# Reading the interface between a nanobody and a HicB antitoxin

The target is a HicB family antitoxin of a type II toxin-antitoxin system, from the FCB group.

Target sequence: MYKYPMQLYWSEDDDAFIVEVPDLPGCAADGPTPEEAVKEAQAAIDRWLWVAREEGWKIPECSSRPLQTAS

Starting nanobody, numbered sequentially: QVQLVESGGGSAQPGGSLRLSCAVSGSDIINVDMGWFRQAPGKQRELVARIRLYIGSINYADSVKGRFTISRDNGWNTVYLQSNSLKPEDSAVYYCNVEVIDRETRRMYDYWGQGTQVTVSS

Backbone model:
């Protein structure tokens, strides 16, 4: 199972929580709670990866956590 | 470019039927989800029925179960909503919604139709 980073935030314009998956182009979801938005984002990941497998595309690697900046 | 063409809306009497169609056109796309939503005046848009093409599952709103049937045409990228036993509370603007992946960019997109009015007389 892939472990893609997710970005969760509240959107005033959409009146919803948004989850984006930066490693998968255009993969995003929303929900009325953070928990539901993440659940919908996992379903969106499944849809994107299903297409990738059917089309024979290379599965995108999960992004690494950013390196901390020395101070 | 993806385009959605909705048709089949109109007026019906209680107990009647309407068949909504949504044709999805665009080069080099893969449909992953297709469905119908509706919105009555002063209410939030709500899910009516959805096909998740990648797993073949179908979901219905409780209010339409047993009365509405969603289906698709394998060769034409068209999704249908057969709406039977219509009630006045089914009156709304019905919107087609599709999620696609563009083969060229591999980017996922979400598209909405313009809406088609369904009116069931009381």
């Amino acid at each position: 199972m892939y472990k893609y980073p997710m970005q969760l935030y509240w959107s005033e314009d959409d009146d919803a929580f948004i989850v984006e998956v930066p490693d998968l182009p255009g993969c995003a979801a929303d929900g009325p709670t953070p928990e539901e938005a993440v659940k919908e984002a996992q379903a969106a990941i499944d849809r994107w990866l299903w297409v990738a497998r059917e089309e024979g595309w290379k599965i995108p690697e999960c992004s690494s956590r950013p390196l901390q900046t020395a101070s | 470019q993806v385009q959605l063409v909705e048709s089949g809306g109109g007026s019906a009497q209680p107990g009647g039927s309407l068949r909504l169609s949504c044709a999805v056109s665009g080069s080099d796309i893969i449909n992953v989800d297709m469905g119908w939503f509706r919105q009555a005046p002063g209410k939030q848009r709500e899910l009516v029925a959805r096909i998740r093409l990648y797993i073949g599952s179908i979901n219905y709103a409780d209010s339409v179960k047993g009365r509405f049937t969603i289906s698709r045409d394998n060769g034409w990228n068209t999704v249908y909503l057969q709406s039977n036993s219509l009630k006045p509370e089914d009156s709304a603007v019905y919107y087609c919604n599709v999620e696609v992946i563009d083969r060229e960019t591999r980017r996922m997109y979400d598209y909405w139709g313009q809406g088609t009015q369904v009116t069931v007389s009381s």

Nothing here is measured in a lab, so every structure and outcome is a computed prediction.

## CDR3 and the contacts around target R47

The first mutant combines R106->G and M108->D in CDR3. R106 hydrogen-bonds through the backbone to target W48 and leans on W57. M108 shares a backbone hydrogen bond with target P25 and rests against G26, C27, R47 and W48.

The pair is predicted to destabilize the complex badly, leaving no reliable pose, so the starting nanobody remains the working design. Removing one long side chain and putting a carboxylate beside an aromatic ring could both be costly.

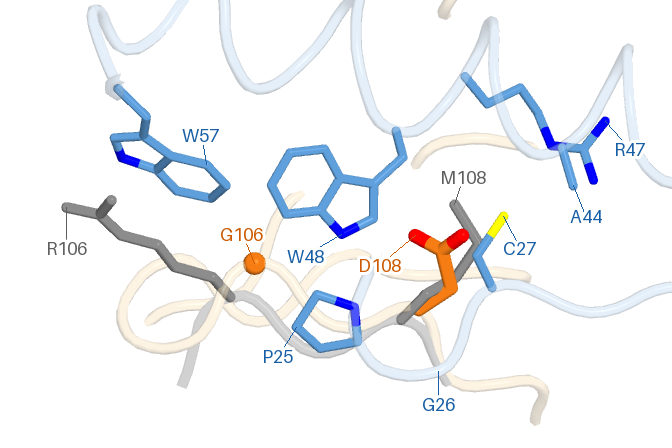
M108->D and R106->G overlaid on the earlier pose near P25, W48 and W57, with old side chains gray, new ones orange and target residues blue. Each close-up shows one of several predicted models, with close polar atoms joined by dashes; the text goes by what most predictions agree on, which may be fewer bonds.

Next come R52->Y in CDR2 and I101->P in CDR3. R52 sits near the like charge of target R47, while I101 nestles among target W48, V51 and W57.

This is likely a far poorer binder than the working design, with no trustworthy placement. Proline may distort CDR3 at a hydrophobic contact, though the tyrosine's share is unknown.

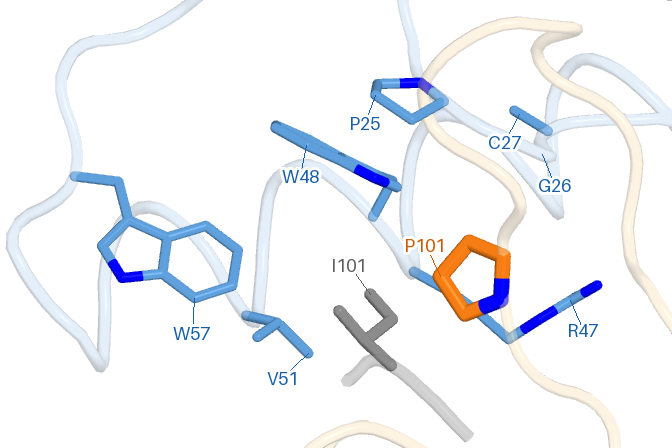
I101->P overlaid on the earlier pose beside target W48, V51 and W57.

E99->D and R103->W alter two CDR3 salt bridges, E99 to target R47 and R103 to target E55.

In the prediction, this seems to hurt binding severely, and no clear pose emerges. Aspartate may be too short to reach, and tryptophan has no charge to offer.

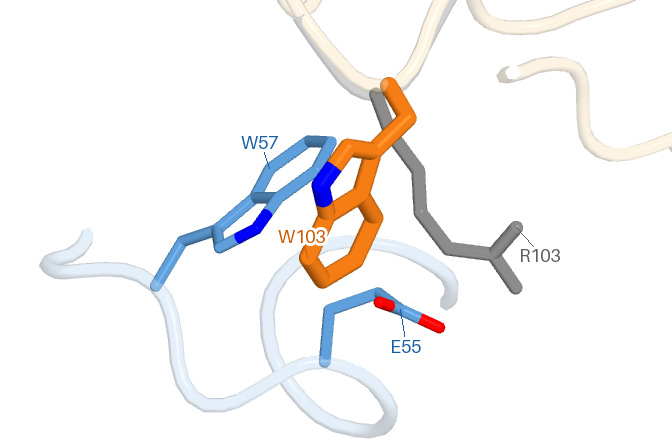
R103->W overlaid on the earlier pose near target E55 and W57.

Another mutant pairs Y54->R with R103->P. In CDR2, Y54 lies against target D46, R47 and W50, with a backbone hydrogen bond to W50. R103 pairs with target E55.

The modelled complex is much less stable and has no dependable geometry. Plausibly, the new arginine repels target R47 while proline forfeits the salt bridge.

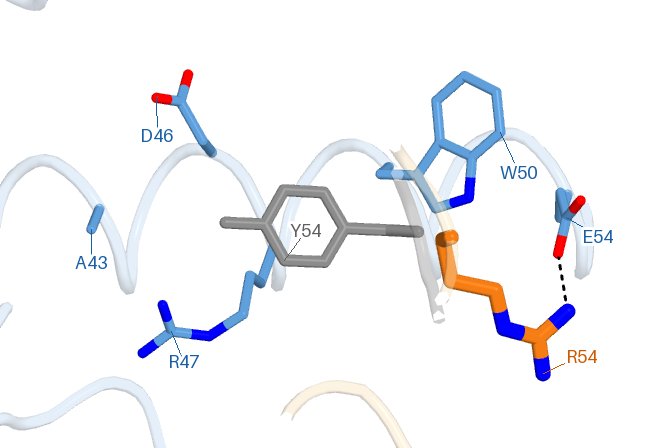
Y54->R beside target D46, R47 and W50.

D33->L and R106->N change the CDR1 aspartate that salt-bridges target R47 and the arginine touching target W48 and W57.

Expect a far weaker binder, which the prediction cannot place with confidence. Asparagine may cover the tryptophans less well than arginine, but the two replacements cannot be separated here.

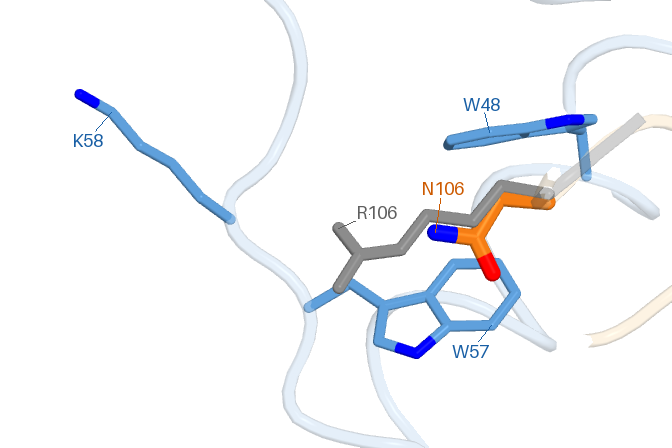
R106->N overlaid on the earlier pose near target W48, W57 and K58.

E99->S and R103->Y return to the partners of target R47 and E55.

These appear very damaging to predicted binding, again without a settled pose. Neither new side chain is charged, so lost ion pairing is a reasonable suspect.

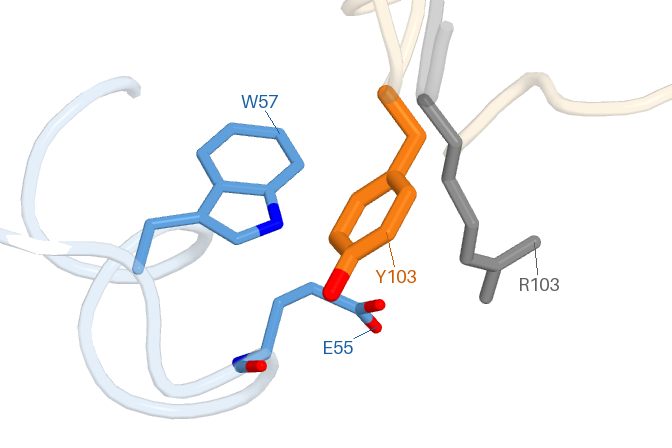
R103->Y overlaid on the earlier pose near target E55 and W57.

## Hydrophobic contacts along the target helix

I30->V shortens a CDR1 residue resting on target V51 and E55. It comes with M108->L, at the contact with the target's P25 to C27 loop, R47 and W48.

Computed stability is essentially unchanged, and neither replacement is kept. V30 holds both contacts, whereas L108 touches only R47. Binder Y54 loses its hydrogen bond, and D33 and R52 ease away from R47. New packing may compensate, with binder V32 on target W50, I101 on R47 and R106 on W48.

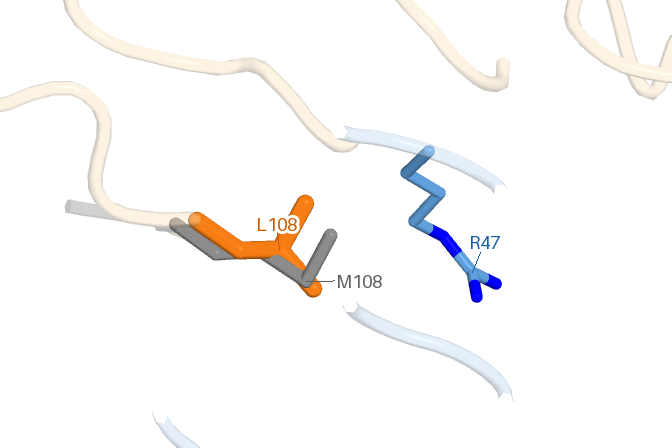
M108->L beside target R47, with the old binder overlaid on the new pose.

I30->Y and D102->Y add two aromatic rings. I30 contacts target V51 and E55, while D102 in CDR3 only grazes target W57.

The mutant is likely a poorer binder, and its pose is uncertain. Tyrosine may be too bulky at a site where isoleucine and valine both fit, or it may disturb CDR3.

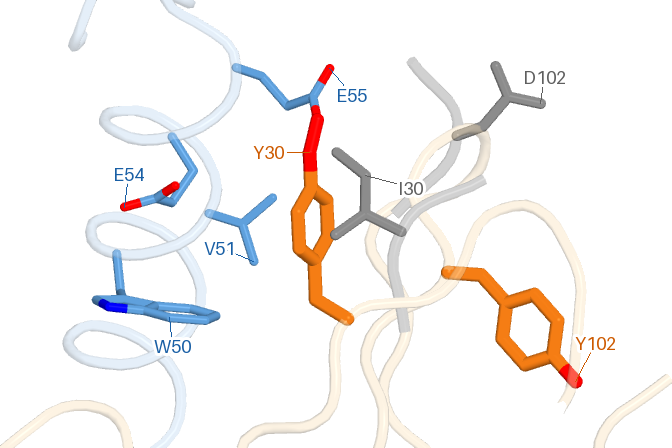
I30->Y and D102->Y with target W50, V51, E54 and E55.

L53->T and Y54->I are neighbors in CDR2. L53 has no lasting target contact, while Y54 spans target D46, R47 and W50.

Together they seem to help predicted binding, and this becomes the working design. T53 makes no consistent contact either, and I54 touches only W50, without the hydrogen bond. The contacts do not explain the gain.

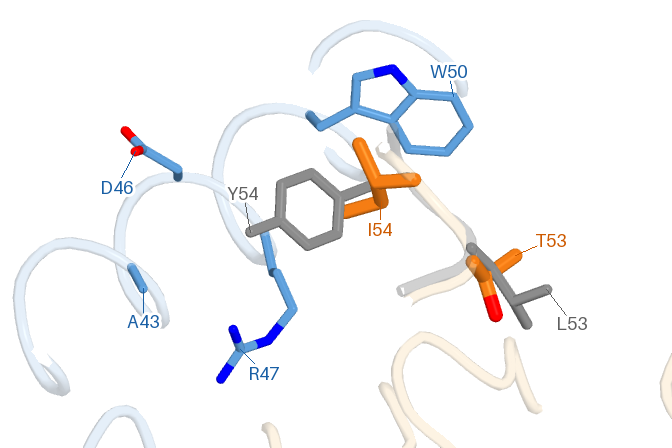
Y54->I and L53->T near target D46, R47 and W50.

I30->R and I101->L come next. I30 lies on target V51 and E55, and I101 on target W48, V51 and W57.

They are predicted to destabilize the complex sharply, and no credible pose remains. Arginine may suit V51 poorly despite the nearby glutamate, and leucine's different branching may fit less snugly between the tryptophans.

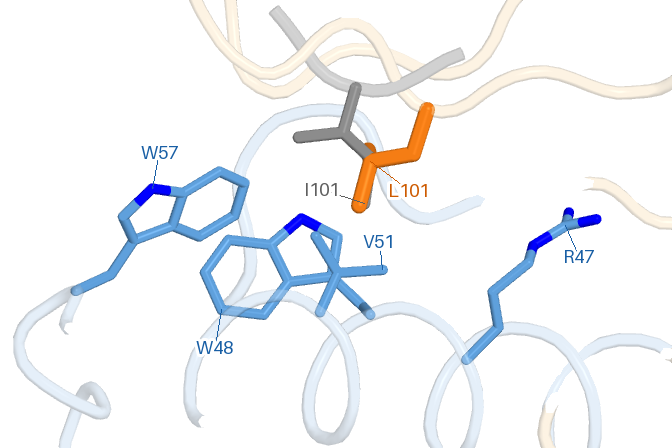
I101->L among target R47, W48, V51 and W57.

V32->Q and I54->W enlarge a CDR1 contact with target R47 and a CDR2 contact with target W50.

This is likely a much worse binder. Q32 hydrogen-bonds to R47, and W54 spreads over D46, R47 and W50, but the pose shifts. Binder I30 leaves target V51 and E55, and R52 moves away from R47. The larger side chains may gain local contacts at the expense of overall fit.

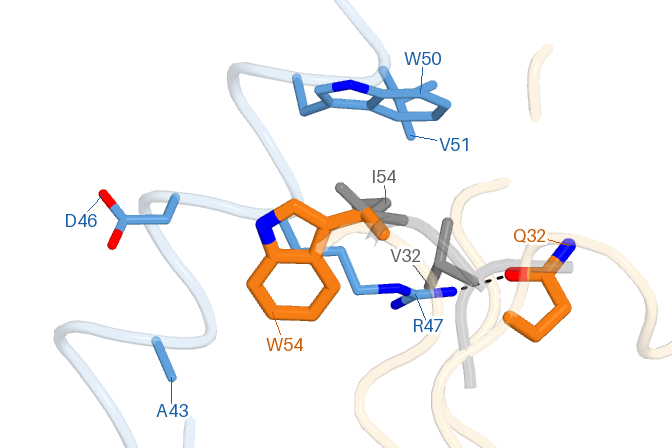
I54->W and V32->Q beside target D46, R47, W50 and V51.

I54->Y restores tyrosine where isoleucine meets target W50, alongside I55->T at a position with no persistent contact.

The pair seems not to matter for predicted binding and is not carried forward. Y54 touches target R47 and W50, while T55 stays uninvolved. Since tyrosine does about as well here, the earlier gain cannot simply be credited to isoleucine.

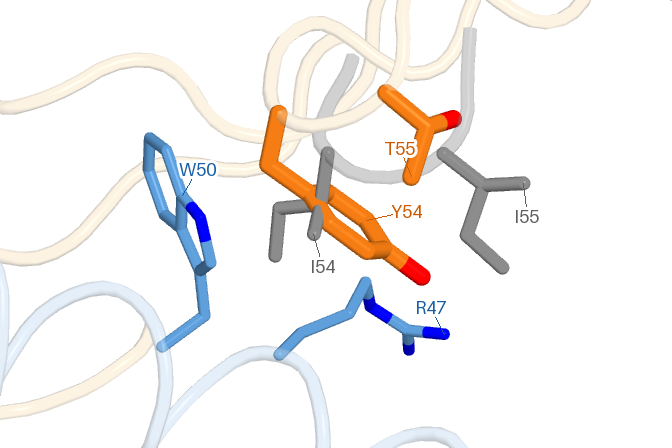
I54->Y and I55->T near target R47 and W50.

## CDR3 against the target's P25 loop

R107->L and M108->V change adjacent residues. R107 lies over target P25 and G26. M108 keeps its backbone bond to target P25 and now touches G26, C27, A44 and W48.

The computed complex is strongly destabilized, with no convincing arrangement. Leucine is tolerated at 108 in an earlier mutant, so the trouble may be valine's shorter, beta-branched shape or the loss of R107.

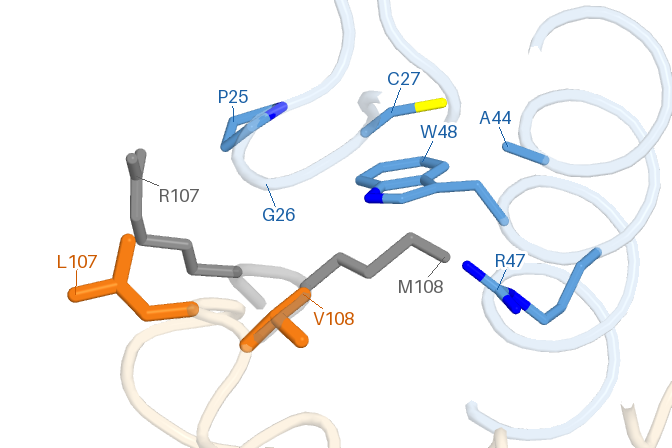
M108->V and R107->L near target P25, G26, C27 and W48.

R103->H and R107->L remove the arginines facing target E55 and the P25 loop.

The prediction is a far poorer binder with no firm pose. Histidine is shorter and mostly neutral, so it probably cannot sustain the salt bridge. R107->L is also common to both of these mutants and remains a suspect.

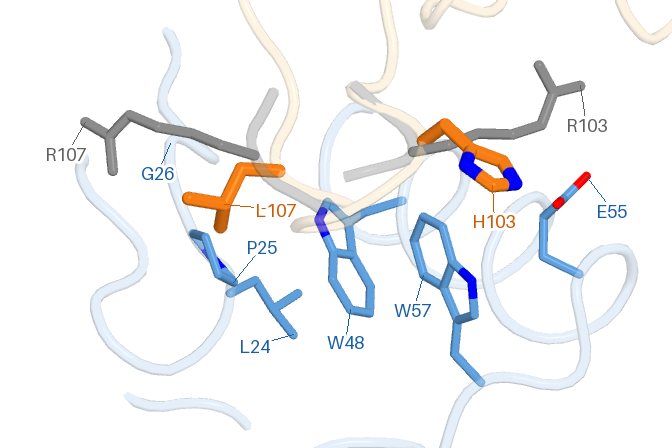
R103->H and R107->L overlaid on the earlier pose near target P25, G26 and E55.

## The patch at target R47 and W50

D33->L and R52->F replace two charged residues. In the working design, D33 only brushes target R47, while R52 salt-bridges target E40 but sits near R47's positive charge.

This appears to help predicted binding greatly, and it becomes the working design. L33 rests on R47, and F52 on R47 and W50. Binder I54 picks up target V51 and I55 reaches W50, although I30 loses V51.

Relieving repulsion and covering the arginine's hydrocarbon stem probably outweigh the lost salt bridge. Neither replacement is isolated, but the result suggests that R106->N was the problem in the earlier D33->L mutant.

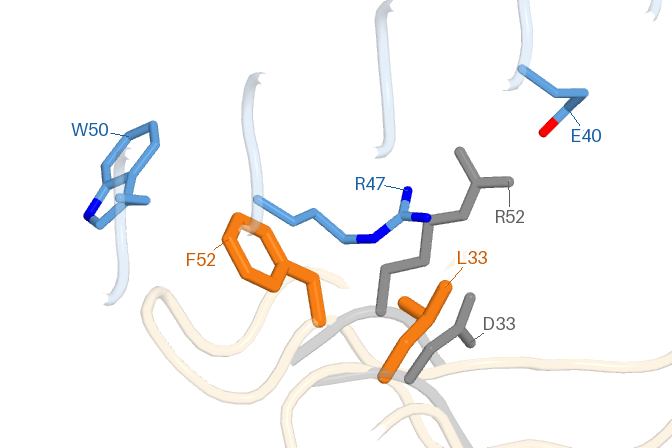
R52->F and D33->L beside target E40, R47 and W50.

L33->E and I54->Y alter the leucine on target R47 and the isoleucine on target W50 and V51.

The pair is predicted to destabilize the complex and is dropped. E33 hardly reaches R47 and forms no salt bridge, while Y54 keeps both contacts. Binder I30 regains target V51, and M108 touches R47. With tyrosine tolerated at 54 before, losing the leucine's packing is the likelier cause.

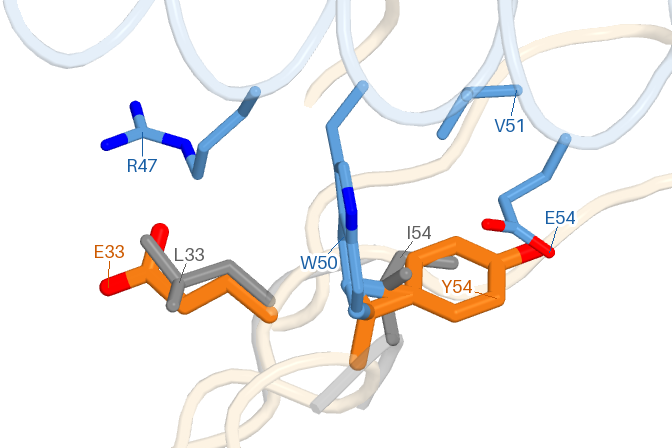
I54->Y and L33->E near target R47, W50 and V51.

## The interface as a whole

The best design carries D33->L, R52->F, L53->T and Y54->I. It has a confidently modelled interface and is predicted to bind far better than the start.

Final sequence: QVQLVESGGGSAQPGGSLRLSCAVSGSDIINVLMGWFRQAPGKQRELVARIFTIIGSINYADSVKGRFTISRDNGWNTVYLQSNSLKPEDSAVYYCNVEVIDRETRRMYDYWGQGTQVTVSS

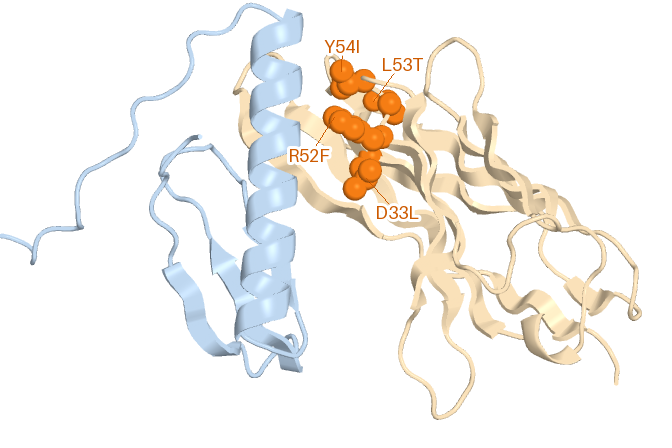
The final complex, with the target pale blue, the binder pale orange and side chains that differ from the start as orange spheres.

The predictions favor a nonpolar cover over target R47, W50 and V51. That means leucine at binder position 33, phenylalanine at 52, and compact hydrophobic residues at 30, 32 and 54, with tyrosine also tolerated at 54.

They also favor leaving CDR3 largely intact. E99 and R103 supply salt bridges to target R47 and E55, I101 fits among W48, V51 and W57, and R106 lies along the two tryptophans. R107 and M108 meet the P25 loop, where 108 seems to want a longer hydrophobic side chain.

Because replacements come in pairs, individual preferences remain inferences. The predictions argue against extra positive charge near target R47, bulky residues at 30 or 32, proline in CDR3, and giving up that loop's salt bridges. An acid at 33 looks attractive opposite an arginine, but the modelled interface prefers packing there.